# A helical minibinder against a gp18 domain protein

A binder at this site had to cover hydrophobic side chains on strands and loops while also accommodating the aspartates, amides and exposed backbone among them. Burying nonpolar surface is generally favorable, but burying a polar group without a partner carries a cost. The target was a cyanophage baseplate Pam3 plug gp18 domain-containing protein from Methylobacteriaceae, and the binder was a 63-residue minibinder that met it with two helices.

Target sequence: MSGTPQEIPMQPGNRTFGVTLAGKPYLMRQLWNDVADPPFYAIDITPANGDTFADGSTLLAGLPLLTGVDLFGQFGYLGIGGKLVVTSDRDTGEDPTQDGLGVTSRLYFIPD

Starting binder: MSEAEIERQAKIANNRKAIRGYKRILRRTAKRVKSSPKASRWYDNVLGNAIAAQVVLKKVEAQ

All structures and outcomes here were computed predictions, untested by experiment. Each trial made substitutions in the parent, meaning the best design up to that point. Substitutions always refer to the binder.

## Helix 1 and the start of helix 2

Trial 1 combined Y22I with K38L, and the variant was predicted to bind less tightly than the parent. Binder Y22 had rested against target P64 and L66 and hydrogen-bonded to Q74, while binder K38 had formed a salt bridge with target D34. Aliphatic side chains could supply neither polar interaction, a plausible cause, although the variant could not be placed reliably on the target.

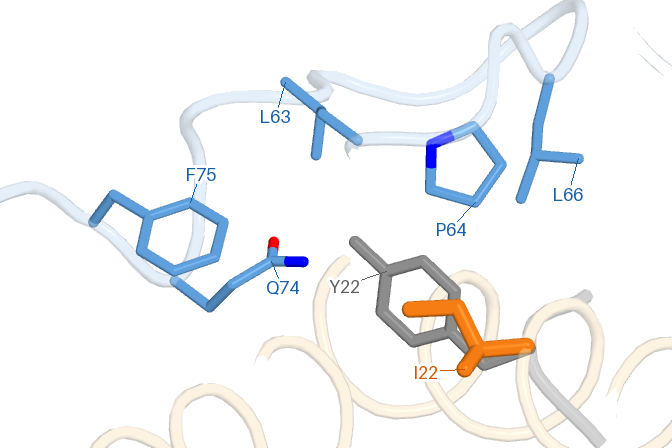
Y22I near target P64, L66 and Q74, with the old side chain in gray, the new one in orange and target residues in blue. Dashes in these pictures mark polar contacts in a single prediction; the discussion ignores those that don't recur across predictions.

In trial 2, with G21Y and K38V, predicted affinity fell relative to the parent. Binder G21 had only grazed target L66, and there may have been no room for a ring there. Valine also removed the charge that had paired with target D34. No dependable model of the complex emerged to distinguish these explanations.

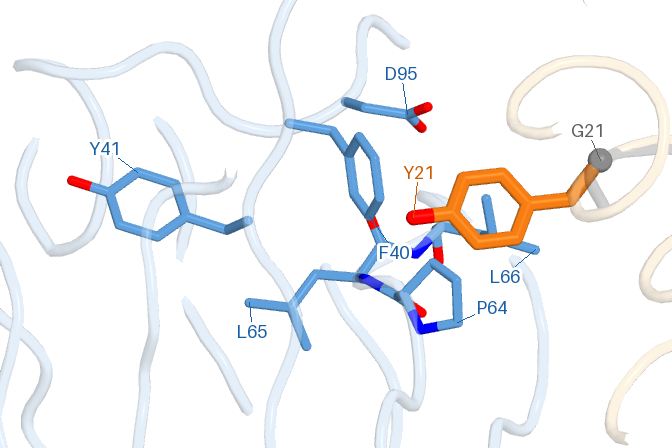
G21Y overlaid on the parent's pose, near target F40, P64 and L66.

The binder with N14M and K17F, in trial 3, was expected to bind less avidly than the parent. Binder N14 and K17 had hydrogen-bonded to the backbone of target D70 and G68, respectively. The new binding geometry was uncertain, but hydrophobic replacements would probably have left that loop backbone without its partners.

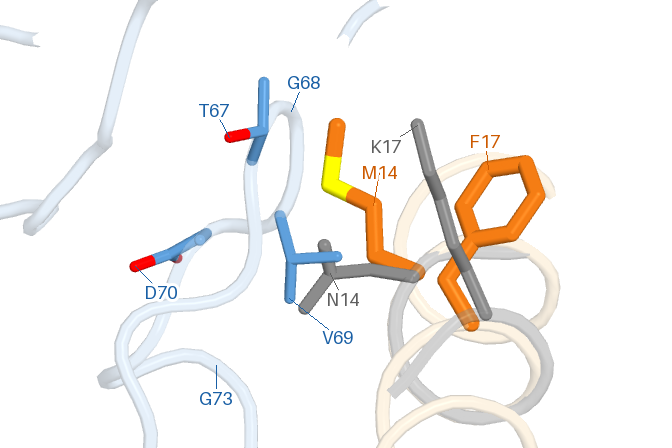
N14M and K17F overlaid on the parent's pose, beside target G68, V69 and D70.

Trial 4 paired Y22K with S36Y, and modelled binding was less tight than the parent's. Lysine put a flexible, charged chain where a ring had covered target P64 and L66, which may have been costly. S36, in the binder's connecting loop, had only brushed target V35, and the model was too uncertain to show what tyrosine did there.

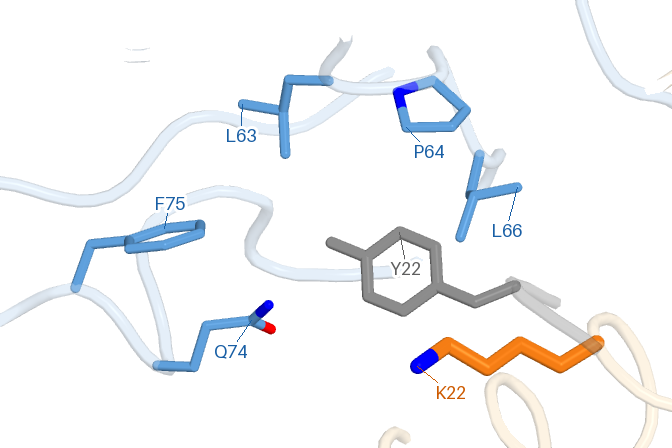
Y22K overlaid on the parent's pose, with target P64, L66 and Q74.

## Contacts with the target's loops and strand backbone

For trial 5, with R32Q and N45W, predicted affinity stayed about level, and the parent was retained. Binder R32 had leaned on target V35, whereas glutamine scarcely reached V35 or D37. On helix 2, tryptophan turned a marginal contact with target G62 into a closer one. A small loss and a small gain may have cancelled, or neither may have mattered much.

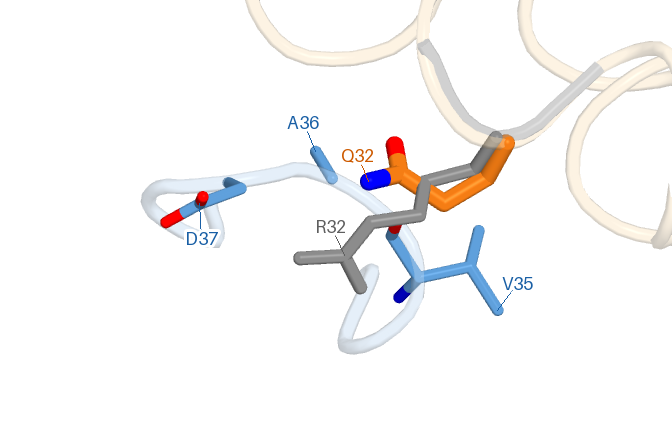
R32Q beside target V35, A36 and D37.

Trial 6 introduced N14Q and Y22M, giving a binder expected to bind less avidly than the parent. Glutamine kept the amide that had bonded to the backbone of target D70, but on a longer arm. Methionine kept hydrophobic bulk but lacked the hydroxyl for target Q74. Either could have spoiled the fit, though the new contacts could not be established.

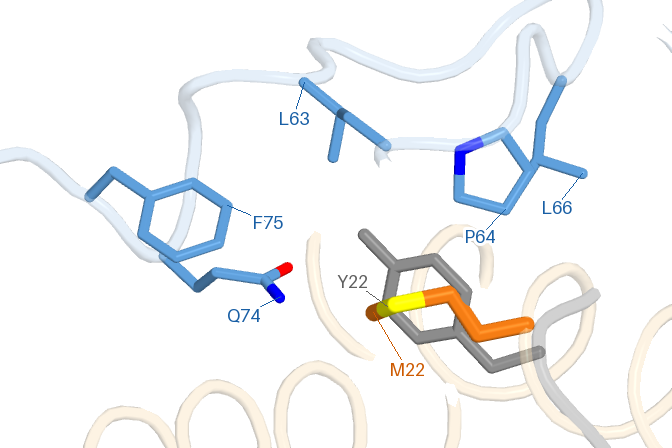
Y22M overlaid on the parent's pose, near target P64, L66 and Q74.

The N14L and G21Y variant of trial 7 was predicted to bind less tightly than the parent. Leucine could not reproduce the hydrogen bond to target D70, and tyrosine again added bulk near target L66. Both were reasonable suspects, but the variant had no well-defined position on the target.

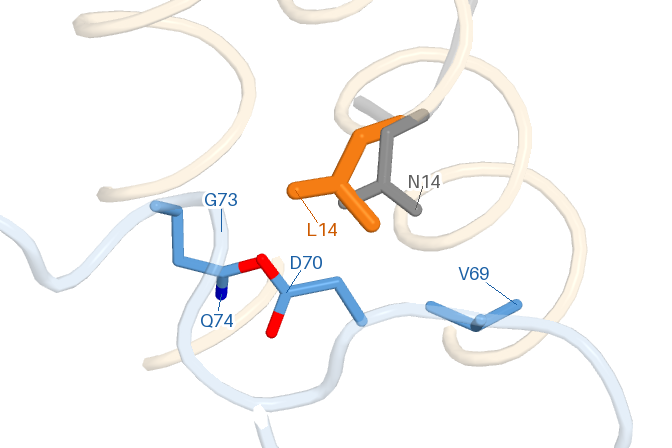
N14L overlaid on the parent's pose, with target V69, D70 and Q74.

In trial 8, with N15V and V56I, computed affinity fell. Both positions lay near target Q74, which N15 had skimmed from helix 1 and V56 had pressed against from helix 2. No reliable arrangement was obtained, and the old contacts did not explain why these modest changes were unfavorable.

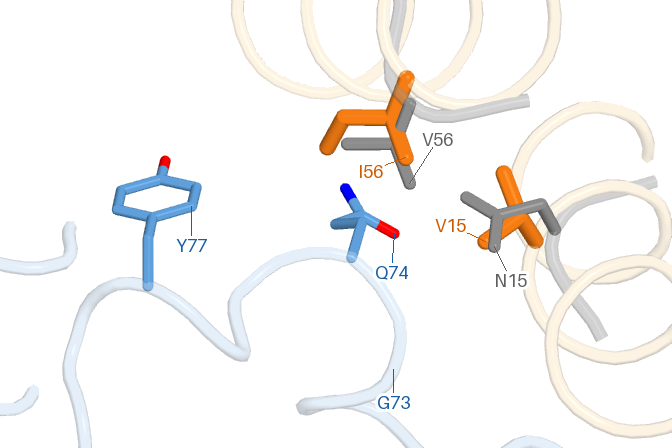
V56I and N15V overlaid on the parent's pose, near target G73, Q74 and Y77.

The binder with N14R and G21I, in trial 9, was expected to bind less avidly than the parent. Arginine might seem a natural partner for target D70, but asparagine had bonded to that residue's backbone, a job that depends on reach and geometry. Isoleucine may also have crowded target L66. The variant's placement was unresolved, and the starting design remained the parent.

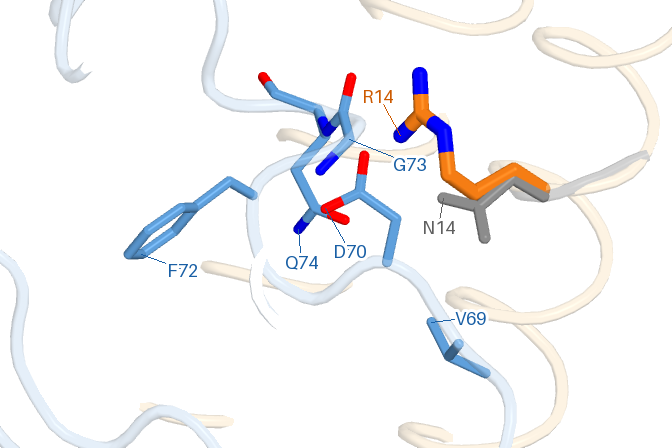
N14R overlaid on the parent's pose, beside target V69, D70 and G73.

## The surface around target Q74

Trial 10 combined A18L with A52H, and the variant was predicted to bind far more tightly than the parent. On helix 1, A18 had hardly reached target L66 and V69, whereas leucine settled against V69 and L71. On helix 2, A52 had made no lasting contact, whereas histidine lay against target Q74, F75 and Y77 and hydrogen-bonded to Q74 and Y77. Binder A53 lost its packing against target Q74.

Both larger side chains appeared to fill unused space with suitable chemistry, an aliphatic group against aliphatic residues and a polar ring against an amide and aromatics. Their separate shares were unknown, and both were carried forward.

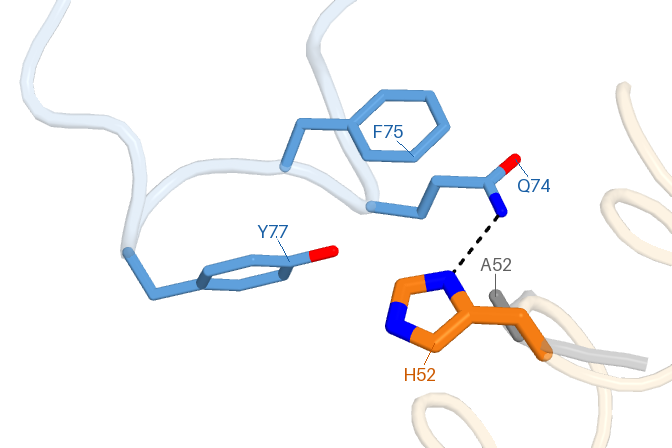
A52H with target Q74, F75 and Y77.

For trial 11, with S36L and N49A, predicted affinity fell relative to this new parent. Leucine made firmer contact with target V35, and binder T29 gained a hydrogen bond to the backbone of target D37. At position 49 on helix 2, however, alanine gave up the bonds to the backbone of target A61 and G62, keeping only its main-chain bond to Q74. Leaving that strand unattended probably outweighed the gains.

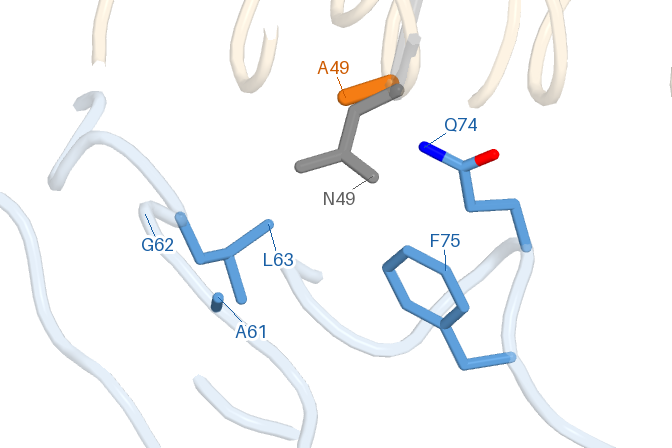
N49A beside target A61, G62 and Q74.

Trial 12 introduced K17L and L18K, and this binder was expected to bind far less avidly than the parent. Both original residues had contacted target V69, with binder L18 also covering target L71. The exchange preserved composition and net charge, so placement evidently mattered. A lysine facing that nonpolar patch was a likely problem, although no trustworthy complex was available to show it.

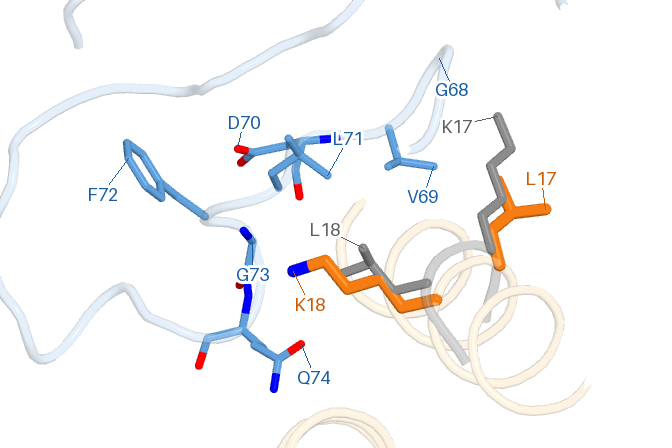
L18K and K17L overlaid on the parent's pose, near target V69, D70 and L71.

## The strands around target F40 and P64

The I25L and N49F variant of trial 13 was predicted to bind more tightly than the parent. On helix 1, leucine kept isoleucine's contacts with target F40 and P64 and added L66. Phenylalanine gave up asparagine's hydrogen bonds but spread across target L60, A61, G62, L63, P64 and F75. Meanwhile, binder N45 gained a hydrogen bond to the backbone of target G62, and binder K38 came against target V35.

The ring plausibly buried more hydrophobic surface while a neighbor took over part of the polar work. Both substitutions passed into the parent.

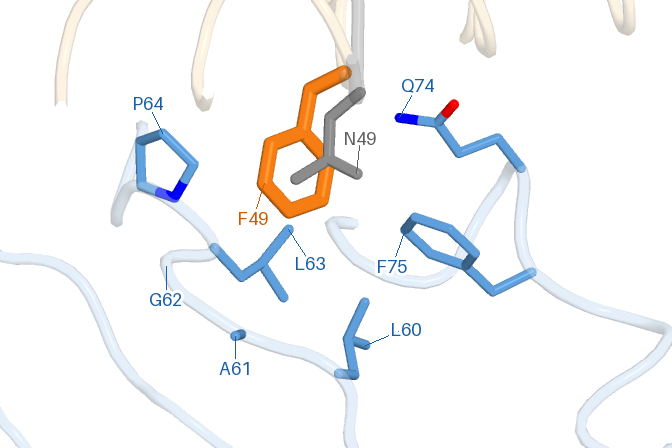
N49F among target L60, A61, G62, L63, P64 and F75.

In trial 14, with L25Y and F49N, computed affinity fell. Tyrosine kept leucine's contacts, reached target P38 and hydrogen-bonded to D95. Asparagine recovered its bonds to the target backbone but surrendered the ring's broad coverage. Binder K38 also lost its hold on target D34 and V35, and binder N45 its bond to target G62. The new hydrogen bonds, and some added packing by binder N45 and V46, apparently did not repay these losses.

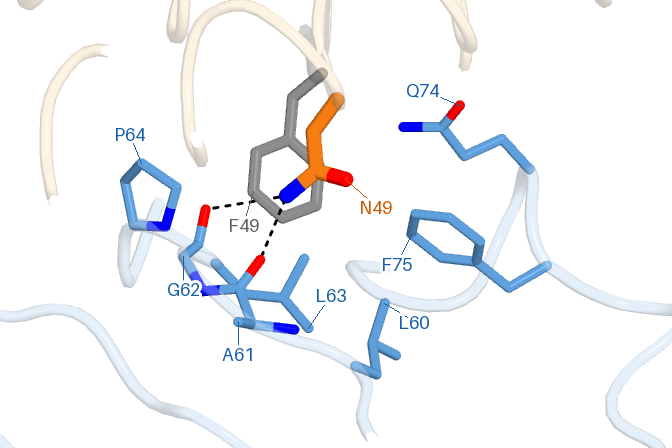
F49N with target A61, G62, L63, Q74 and F75.

The binder with Y22A and L25Q, in trial 15, was expected to bind far less avidly than the parent. Together the original residues had covered target F40, P64 and L66, and the tyrosine had bonded to Q74. Truncating one and making the other polar probably dismantled much of the hydrophobic face of helix 1, though the resulting contacts could not be assigned with confidence.

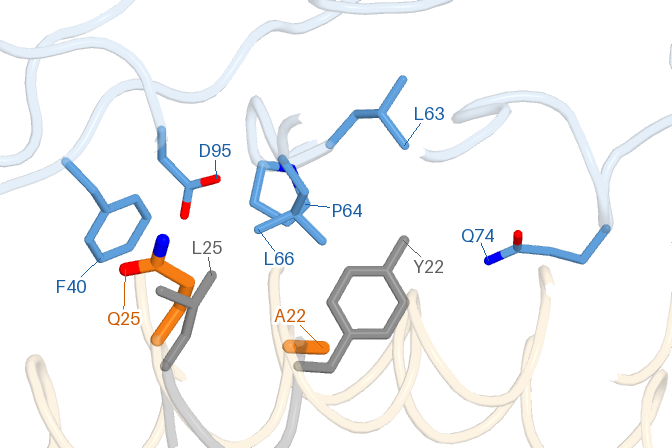
L25Q and Y22A near target F40, P64, L66 and Q74.

Trial 16 paired L25Y with V46P, and modelled binding was far less tight than the parent's. Binder V46 had only lightly touched target F40 and P64, but it sat within helix 2, where proline would remove a backbone hydrogen bond and favor a kink. Tyrosine at 25 had allowed a defined complex in trial 14, whereas this variant gave none. That pointed toward proline without isolating it.

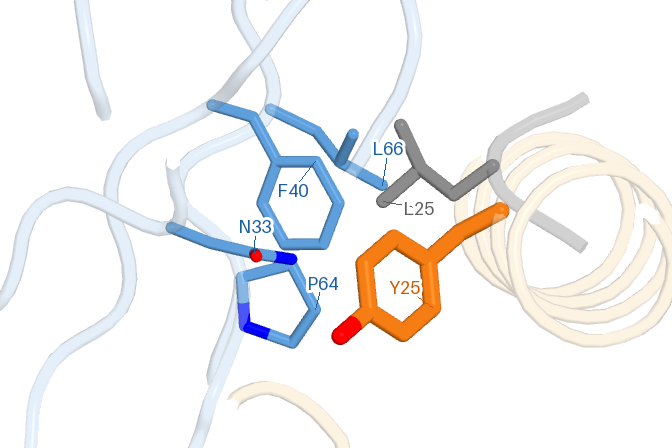
L25Y overlaid on the parent's pose, beside target N33, F40, P64 and L66.

## The target's V69 loop and the margins of the interface

For trial 17, with K17R and L18Y, predicted affinity fell steeply. Arginine contacted target V69 just as lysine had. Tyrosine lay against target V69, D70, G73 and Q74 and bonded to the D70 backbone, but it no longer covered L71, and binder H52 lost its hydrogen bond to target Q74. The larger residue seemed to fit this patch less well despite touching more of the loop.

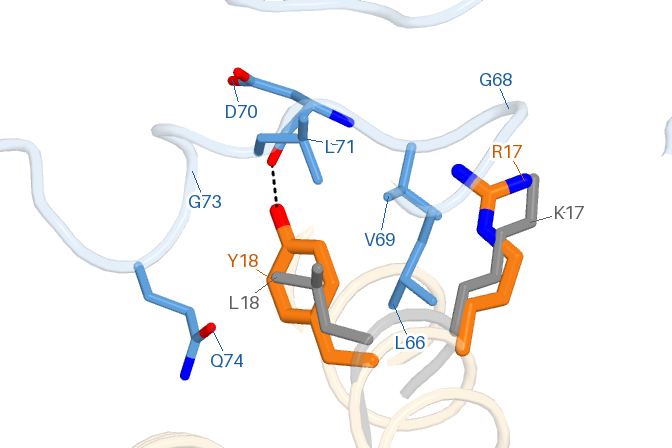
L18Y and K17R with target V69, D70, L71 and Q74.

Trial 18 introduced S40A and K59A, giving a binder expected to bind more avidly than the parent. Neither helix 2 position made a persistent target contact before or after. Elsewhere, binder N45 and V46 gained packing against target G62 and F40, respectively, and binder F49 gained a main-chain bond to target Q74 as binder A53 lost one. Binder K17 lost its packing against target V69.

Direct contacts at the substituted sites did not explain the result. Alanine favors helices and may have stabilized or subtly repositioned helix 2. Both substitutions were kept.

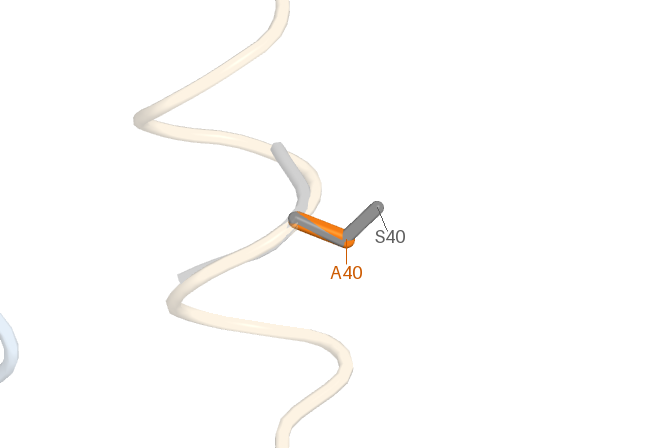
S40A on the binder, with no target residue close enough to be drawn.

## The interface as a whole

The best design was that of trial 18, carrying A18L, I25L, S40A, N49F, A52H and K59A. It was predicted to bind far more tightly than the start, and its interface was modelled with confidence.

Final binder: MSEAEIERQAKIANNRKLIRGYKRLLRRTAKRVKSSPKAARWYDNVLGFAIHAQVVLKAVEAQ

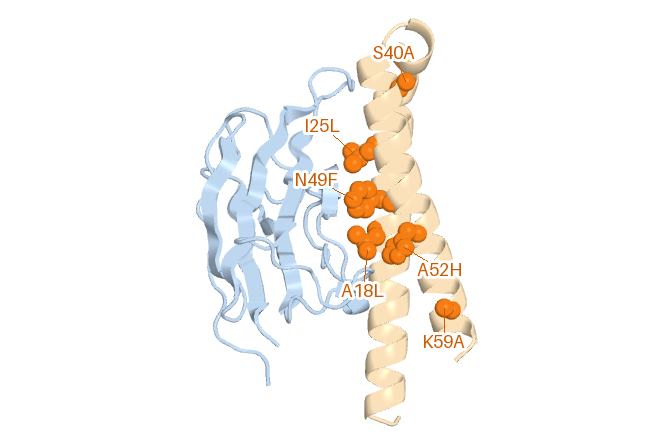
The whole final complex, with the target in pale blue, the binder in pale orange and side chains that differ from the start as orange spheres.

The predictions favored a well-fitted hydrophobic center, although paired substitutions left each individual preference an inference. On helix 1, this meant leucine at 18 against target V69 and L71, tyrosine at 22 across P64 and L66 with a bond to Q74, and leucine at 25 against F40, P64 and L66. On helix 2, it meant phenylalanine at 49 over target L60 to P64 and F75, and a hydrogen-bonding ring, histidine, at 52 beside Q74 and Y77. Binder W42, never varied, covered target L31, N33, F40 and A42.

Around this center, the favored designs kept a short amide at binder position 14 for the backbone of target D70, and lysine at 38 for target D34. Binder R24 and K31 formed salt bridges with target D95 and D37, and binder R28 held the target loop from D37 to P39, though these positions went untested. Away from the target, the predictions favored alanine at 40 and 59 together.

The predictions disfavored variants with bulk at binder position 21, lysine or tyrosine at 18, glutamine or tyrosine at 25, a small side chain at 49, proline within helix 2, or any tested replacement of N14, Y22 or K38. Overall, they favored covering the target's nonpolar patches with side chains of the appropriate size while keeping partners for the polar groups around them.